Variants of a helical minibinder against a Roadblock/LAMTOR2 domain protein

The starting design is a 68-residue minibinder that sets three helices against a Roadblock/LAMTOR2 domain-containing protein from Nitrososphaerota. No binding experiment stands behind this account; structures and outcomes alike are predictions.

Target sequence, possibly one domain of the protein: MGESKDDFLESFCKGVLEKDHFIRFAGISNHFGHLIATAYRKDLVPLMTHEETARYAVQAAIRAATRETFETKIGELQFSISRYGRLVRATIPIKSSGKNKFLLLLSFDVDAEADSIINKKILPYIAENKDYFM

Starting binder: SLQELKDEKENLEEKLVGYSNAEHDDKYLSYIAGGSKKGQEELKAQLRYAKRVIRPTIAYLDELIAQN

Modelled complex:
């Protein structure tokens, strides 16, 4: 048996962290927001516990699902960014075949240029790995 | 494309099932809400709202699929 899907997803999360030093956390969830793989920046003291992050992921997935219903009119949802006073969060839908959708959840240092990092570094990295999200 | 429309419909149908299961799973909702009774009520409302938006969208996708 080759490497599992979960092994790939864990490596992918670690790879996301390597793309920019402002990235604090990367997590992959299924489309219900249940986290499958996570990675934290080295030596980070997280502002949210892992359990709090898991709850956030479920809520983010519900928000994404309601936004997806507009895609037939205004195009695919690419990402959303939420700016908090102490960090920035982002949610990036990752499509595979129609059954195996994922969400990439990120957090950034508050002074990060999150939109630019996502557009210039993260979306290309997702595209490079698209076939592995089958 | 036609296949993309069918894939999206299947995705939304799966979400309807999952959200209905979650809505009626009090243990799950309590865990996600961190034990908050208000948080549980808000989650149920979010799940119901998502289903209300998803169902008409599935109907619209069916119309688009039938046109192909």
């Amino acid at each position: 048996m080759g490497e599992s899907k979960d092994d790939f997803l864990e490596s992918f999360c670690k790879g996301v962290l390597e793309k920019d030093h402002f990235i604090r956390f990367a997590g992959i969830s299924n489309h219900f927001g249940h986290l499958i793989a996570t990675a934290y920046r080295k030596d980070l003291v997280p502002l949210m516990t892992h359990e709090e992050t898991a709850r956030y992921a479920v809520q983010a997935a519900i928000r994404a699902a309601t936004r997806e219903t507009f895609e037939t009119k205004i195009g695919e949802l690419q990402f959303s960014i939420s700016r908090y006073g102490r960090l920035v969060r982002a949610t990036i839908p990752i499509k595979s075949s129609g059954k195996n959708k994922f969400l990439l959840l990120l957090s950034f240092d508050v002074d990060a240029e999150a939109d630019s990092i996502i557009n210039k570094k993260i979306l290309p990295y997702i595209a490079e790995n698209k076939d592995y999200f089958m | 494309s036609l296949q993309e429309l069918k894939d999206e419909k299947e995705n939304l149908e799966e979400k309807l099932v999952g959200y209905s299961n979650a809505e009626h799973d009090d243990k799950y909702l309590s865990y996600i809400a961190g034990g908050s009774k208000k948080g549980q009520e808000e989650l149920k409302a979010q799940l119901r709202y998502a289903k209300r938006v998803i169902r008409p969208t599935i109907a619209y996708l069916d119309e688009l699929i039938a046109q192909n």

Binder helix 1 runs past the target's loop residues His31, Phe32 and Lys99 and its helical residues Ala65 and Glu68. Helix 2 meets target His34 and Val58, and helix 3 follows the target's helical face from Ile62 to Lys73. Each variant is made from the best design so far, the incumbent, and judged against it.

1. L43P replaces a helix 3 leucine that only grazes target Gln59 and Ile62. The mutation is predicted to weaken binding. No reliable pose emerges, but proline lacks the amide hydrogen a helix needs, so a distorted helix 3 is the likely cause.

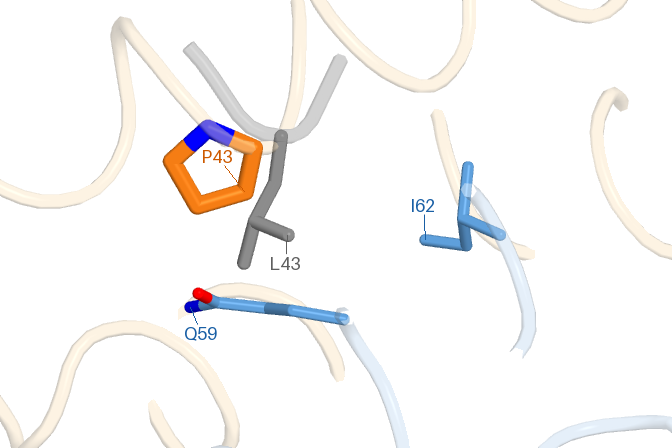
L43P beside target Gln59 and Ile62, with the old side chain gray, the new one orange and the target's residues blue. Throughout, dashed lines are the polar contacts of just the one model drawn; only those that persist from model to model count as bonds in the text.

2. N11L and Y31E change two marginal contacts: binder Asn11 brushes target His31 and Glu68, and binder Tyr31 brushes target Glu51 and Arg55. In silico, the pair looks like a wash and is not kept. Leu11 now rests on His31, while Glu31 scarcely reaches Glu51. Both mutations may matter little, or they may cancel.

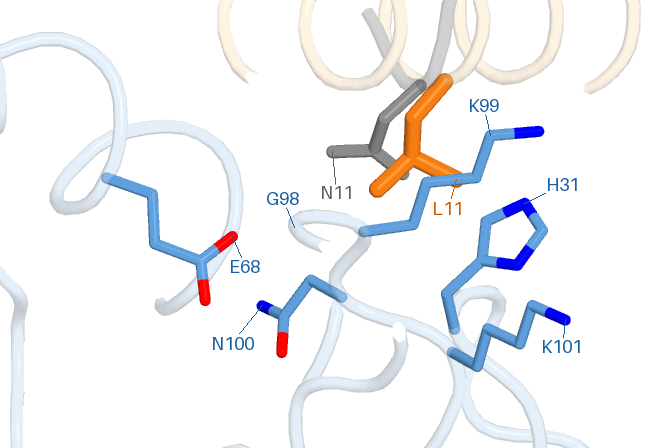
N11L with target His31, Glu68 and Gly98 through Lys101.

3. T57E alters a helix 3 threonine lying against target Thr69. This variant is predicted to bind about as tightly as the incumbent, which stays. The glutamate keeps that contact and adds a hydrogen bond to target Thr72, perhaps worth little in competition with water.

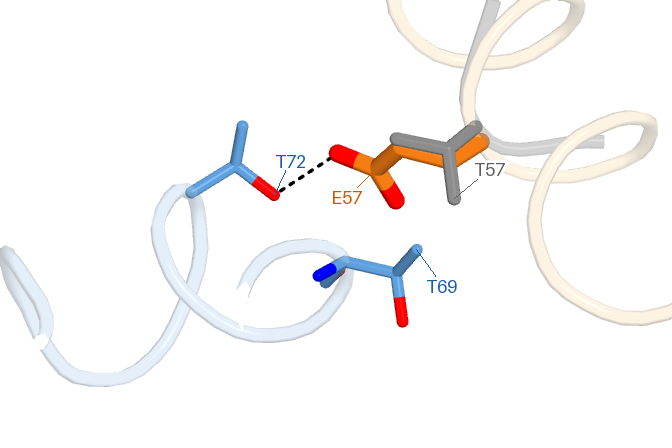
T57E with target Thr69 and Thr72.

4. K15Y replaces a helix 1 lysine that touches target His31 and Ala65 and forms a salt bridge with Glu68. The complex is predicted to form more readily, and this becomes the incumbent. Tyr15 keeps His31 and Ala65 and also reaches target Phe32. A broad ring seems to suit this patch well enough to repay the lost charge pair.

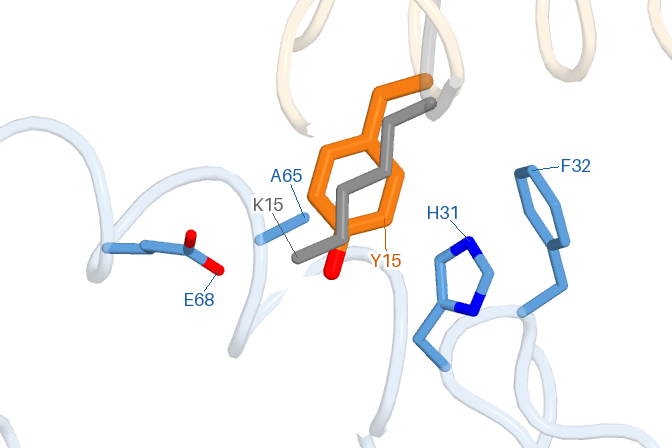
K15Y with target His31, Phe32, Ala65 and Glu68.

5. A22I enlarges a helix 1 alanine that has no consistent target contact. The computed effect on binding is a reduction. Ile22 reaches target Phe32 and His34, and other contacts appear nearby, but binder Tyr28 loses its hydrogen bond to His34 and binder Glu8 its salt bridge to target Lys101. The extra bulk may shift how the binder sits.

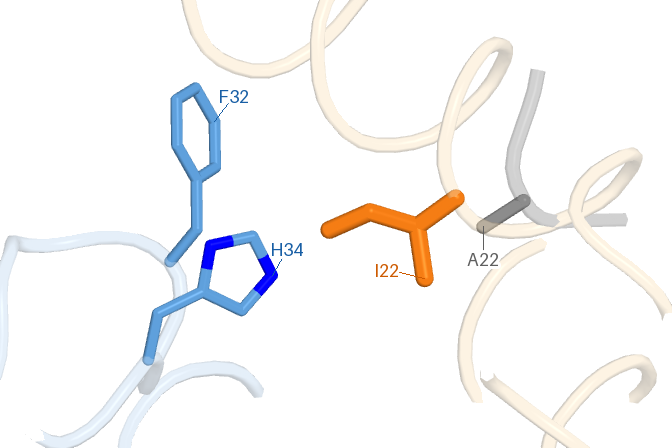
A22I with target Phe32 and His34.

6. Y28F removes the hydroxyl from a helix 2 tyrosine that leans on target His34 and hydrogen-bonds to it. This weakens predicted binding. The ring still meets His34 and adds target Val58, so the missing hydrogen bond is the probable cost.

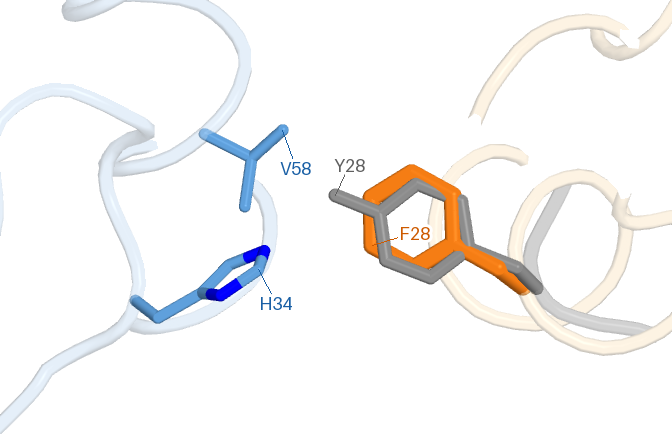
Y28F with target His34 and Val58.

7. Y19F removes the hydroxyl from a helix 1 tyrosine seated among target Phe32, Ile62 and Ala65. In silico, it looks like a large upgrade, and it is carried forward. Phe19 holds those contacts and adds target Ala61, while binder Glu8 settles against target Glu71 and Thr72. The ring's surroundings are nonpolar, so phenylalanine probably avoids the price of burying a hydroxyl.

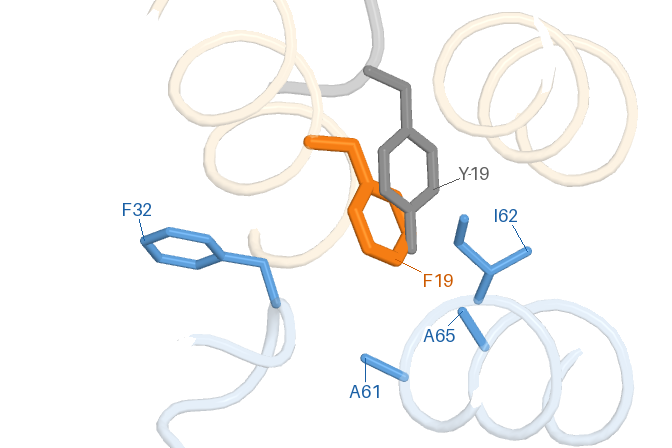
Y19F with target Phe32, Ala61, Ile62 and Ala65.

8. I54L and T57L both fall in helix 3, where Ile54 skims target Ala65 and Thr69, and Thr57 rests on Thr69. The variant is predicted to bind far less tightly than the incumbent. It has no dependable pose, so contacts cannot explain the loss or assign it to either mutation.

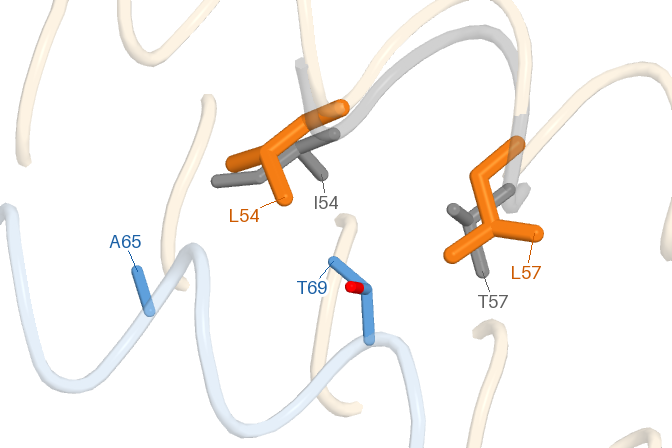
I54L and T57L with target Ala65 and Thr69.

9. Y15K puts lysine back in place of a tyrosine that now lies against target His31, Ala65, Glu68 and Lys101, hydrogen-bonding to the last two. The modelled complex forms less readily. Lys15 regains the Glu68 salt bridge but otherwise holds only Ala65, again suggesting that the ring's coverage is worth more than the charge.

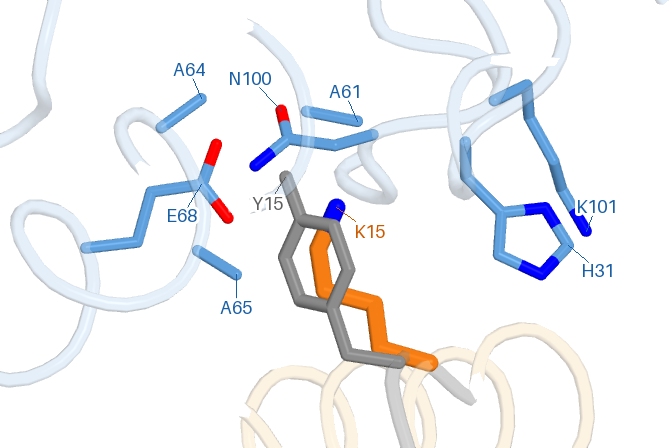
Y15K with target His31, Ala65, Glu68 and Lys101.

10. L12N exchanges a helix 1 leucine that sits against target Thr69. The effect on predicted binding is a large reduction. Asn12 hardly reaches Thr69, and binder Glu8 and Glu10 lose packing on the target. The leucine may provide a nonpolar support that seats this end of the helix.

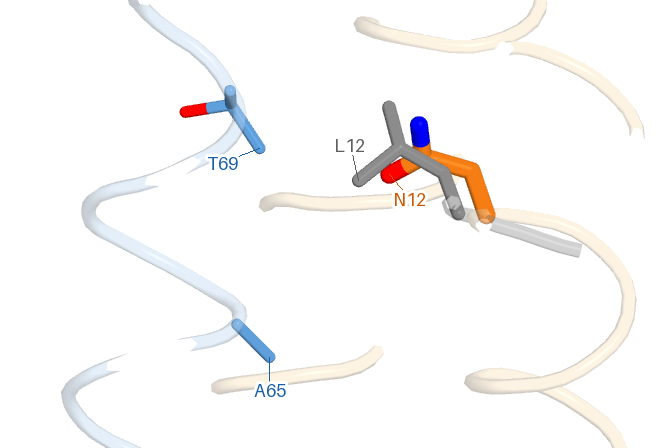
L12N with target Ala65 and Thr69.

11. L12K puts a long, charged side chain at the same contact with target Thr69. It is predicted to weaken binding. Lys12 leaves Thr69 and merely brushes target Glu68, and the same neighbours lose their packing. The penalty is milder than with asparagine, perhaps because lysine's methylene groups partly stand in for leucine.

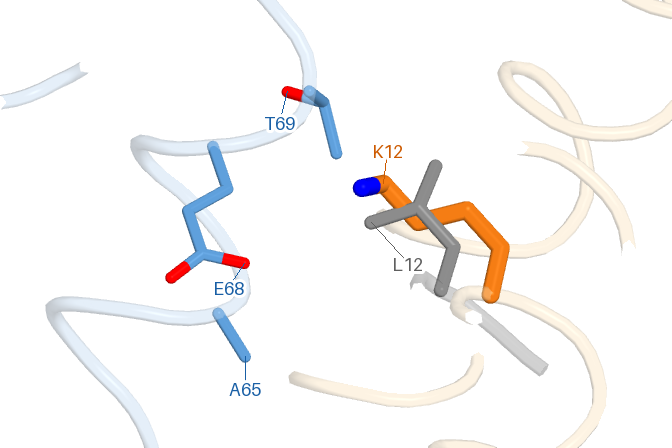
L12K with target Ala65, Glu68 and Thr69.

12. E10W and Y15M replace the glutamate paired with target Lys99 and the tyrosine contacting target His31, Ala65, Glu68 and Lys101. Computationally, this looks like a large downgrade. Trp10 touches Lys99 without a salt bridge, and Met15 keeps His31 and Ala65 but neither of tyrosine's hydrogen bonds. Either loss of polar contact could be responsible.

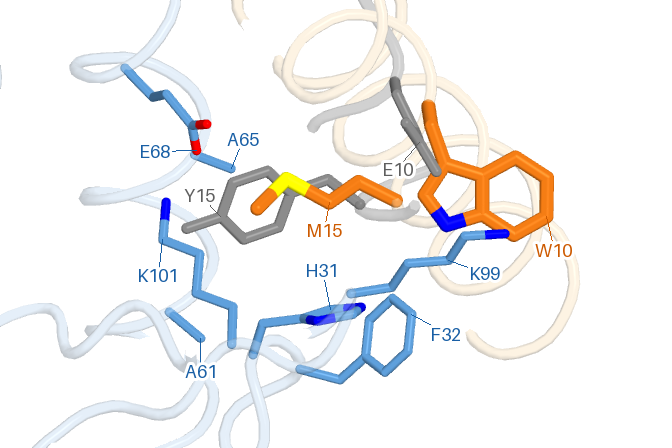
Y15M and E10W with target His31, Ala65, Glu68, Lys99 and Lys101.

13. N11E changes a helix 1 asparagine that now hydrogen-bonds to target Glu68 and Lys101. The variant is expected to bind far less tightly than the incumbent. Glu11 forms salt bridges with target Lys95 and Lys101 but also sits close to target Glu68 and Glu71, whose repulsion probably dominates. The earlier tolerance of leucine, albeit in a pair, fits charge being the problem.

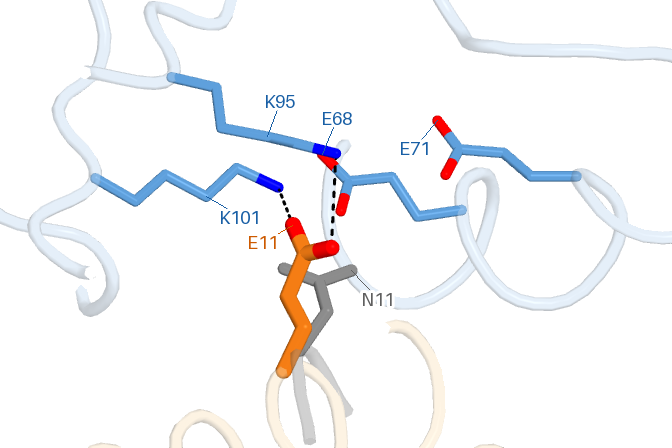
N11E with target Glu68, Glu71, Lys95 and Lys101.

14. E8R and A22I change a glutamate lying against target Glu71 and Thr72, and an alanine that now touches target Phe32. The complex is predicted to form more readily, and both mutations enter the incumbent. Arg8 rests on Glu71 without the former like-charge conflict, and Ile22 spans target Phe32 and Val58. A22I alone was unfavorable, but that was before Y19F and with different contacts, so the credit cannot be divided.

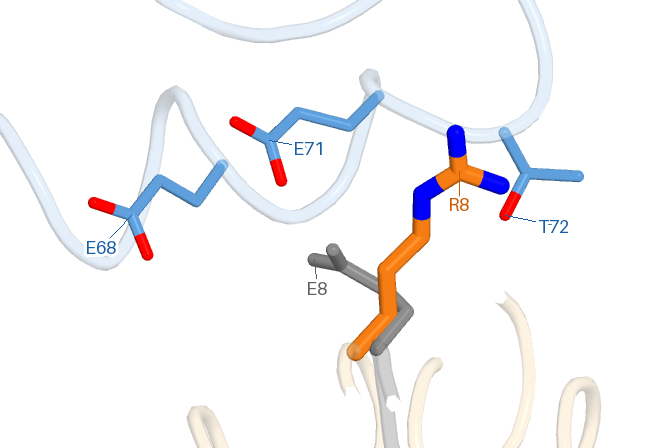
E8R with target Glu68, Glu71 and Thr72.

15. Y15K and T57R replace the tyrosine on target His31, Ala65 and Glu68 and the threonine on target Thr69. Their computed effect on binding is a reduction. Lys15 pairs with Glu68 but leaves Ala65, while Arg57 keeps Thr69 and hydrogen-bonds to the Ala65 backbone. Given its earlier result alone, Y15K is the likelier cause.

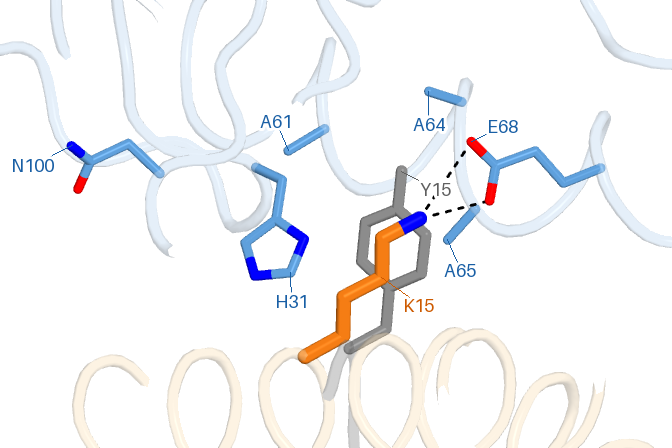
Y15K with target His31, Ala65, Glu68 and Asn100.

16. I32Y replaces a helix 2 isoleucine nestled among target Ala54, Arg55 and Val58, its backbone hydrogen-bonded to Arg55. The mutation greatly weakens predicted binding. Tyr32 gains a hydrogen bond to target His34 but gives up Arg55, and binder Tyr31 and Leu43 lose their packing on the target helix. The ring may be too large to let these helices close together.

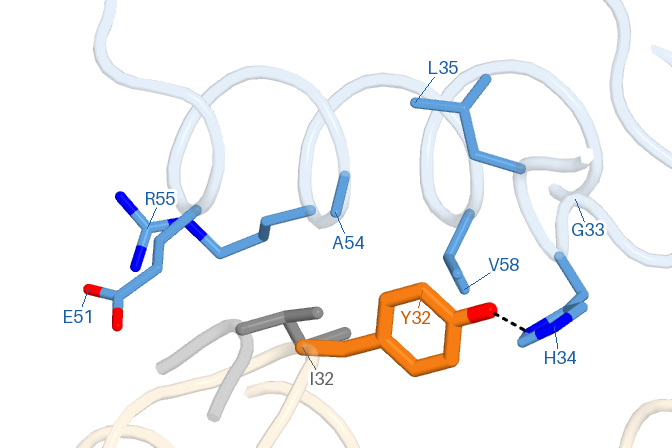
I32Y with target His34, Ala54, Arg55 and Val58.

17. I22L swaps the isoleucine on target Phe32 and Val58 for its isomer. In silico, it looks like a wash, so Ile22 stays. Leucine meets the same residues, suggesting that the branch point matters little here.

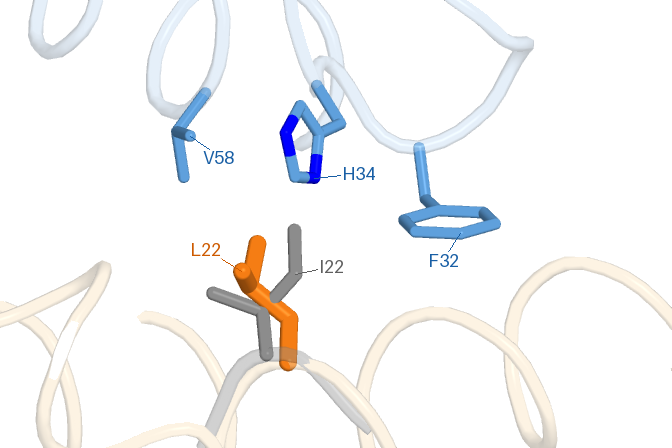
I22L with target Phe32, His34 and Val58.

18. F19Y and L47A alter the phenylalanine among target Phe32, Ala61, Ile62 and Ala65, and a helix 3 leucine on Ile62. The variant is predicted to bind far less tightly than the incumbent. Tyr19 loses Phe32 and Ala61, and Ala47 scarcely reaches Ile62. The hydroxyl was costly before and probably is again, while the alanine's share is unknown.

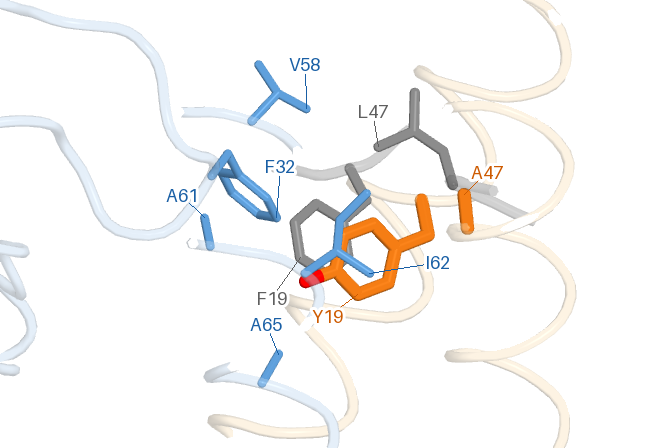
F19Y and L47A with target Phe32, Ala61, Ile62 and Ala65.

19. Y28R and I54K replace the tyrosine against target His34 and the isoleucine skimming target Ala65 and Thr69. The complex is predicted to form far less readily, and there is no trustworthy pose to inspect. Losing the ring or disturbing helix 3 with a charge could each contribute.

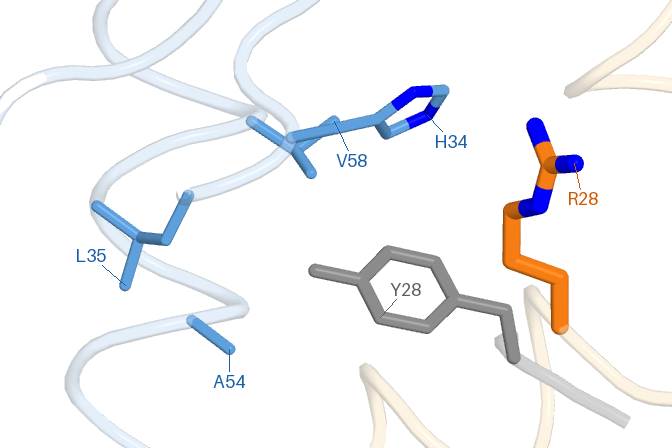
Y28R with target His34, Leu35, Ala54 and Val58.

The best design overall is variant 14, which carries E8R, K15Y, Y19F and A22I. It is predicted to bind far better than the start, with a confidently modelled interface.

Final binder: SLQELKDRKENLEEYLVGFSNIEHDDKYLSYIAGGSKKGQEELKAQLRYAKRVIRPTIAYLDELIAQN

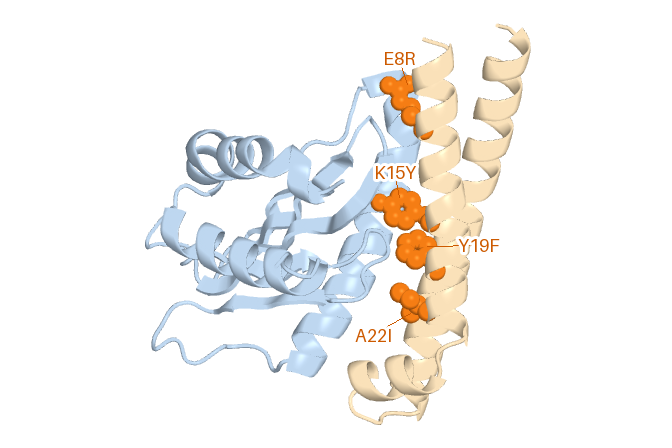
The final complex, with the target pale blue, the binder pale orange and the side chains that differ from the start as orange spheres.

The predictions favor a nonpolar centre over target Phe32, Val58, Ala61, Ile62 and Ala65. On the binder, that means phenylalanine at 19 and isoleucine at 32, with isoleucine or leucine at 22 and Leu47 alongside. Tyrosine is preferred where the surface turns polar, at binder position 15 beside target His31 and Glu68 and at 28 beside target His34, although the latter hydrogen bond does not persist in the final model. Near target Glu68 and Glu71, the predictions favor an uncharged residue at binder position 11 and, less certainly, arginine at 8. They disfavor polar replacements for binder Leu12, tyrosine at 19 or 32, glutamate at 11 and proline at 43. Binder Ile54 also deserves caution, since both variants that change it fare very poorly in the models, though neither changes it alone.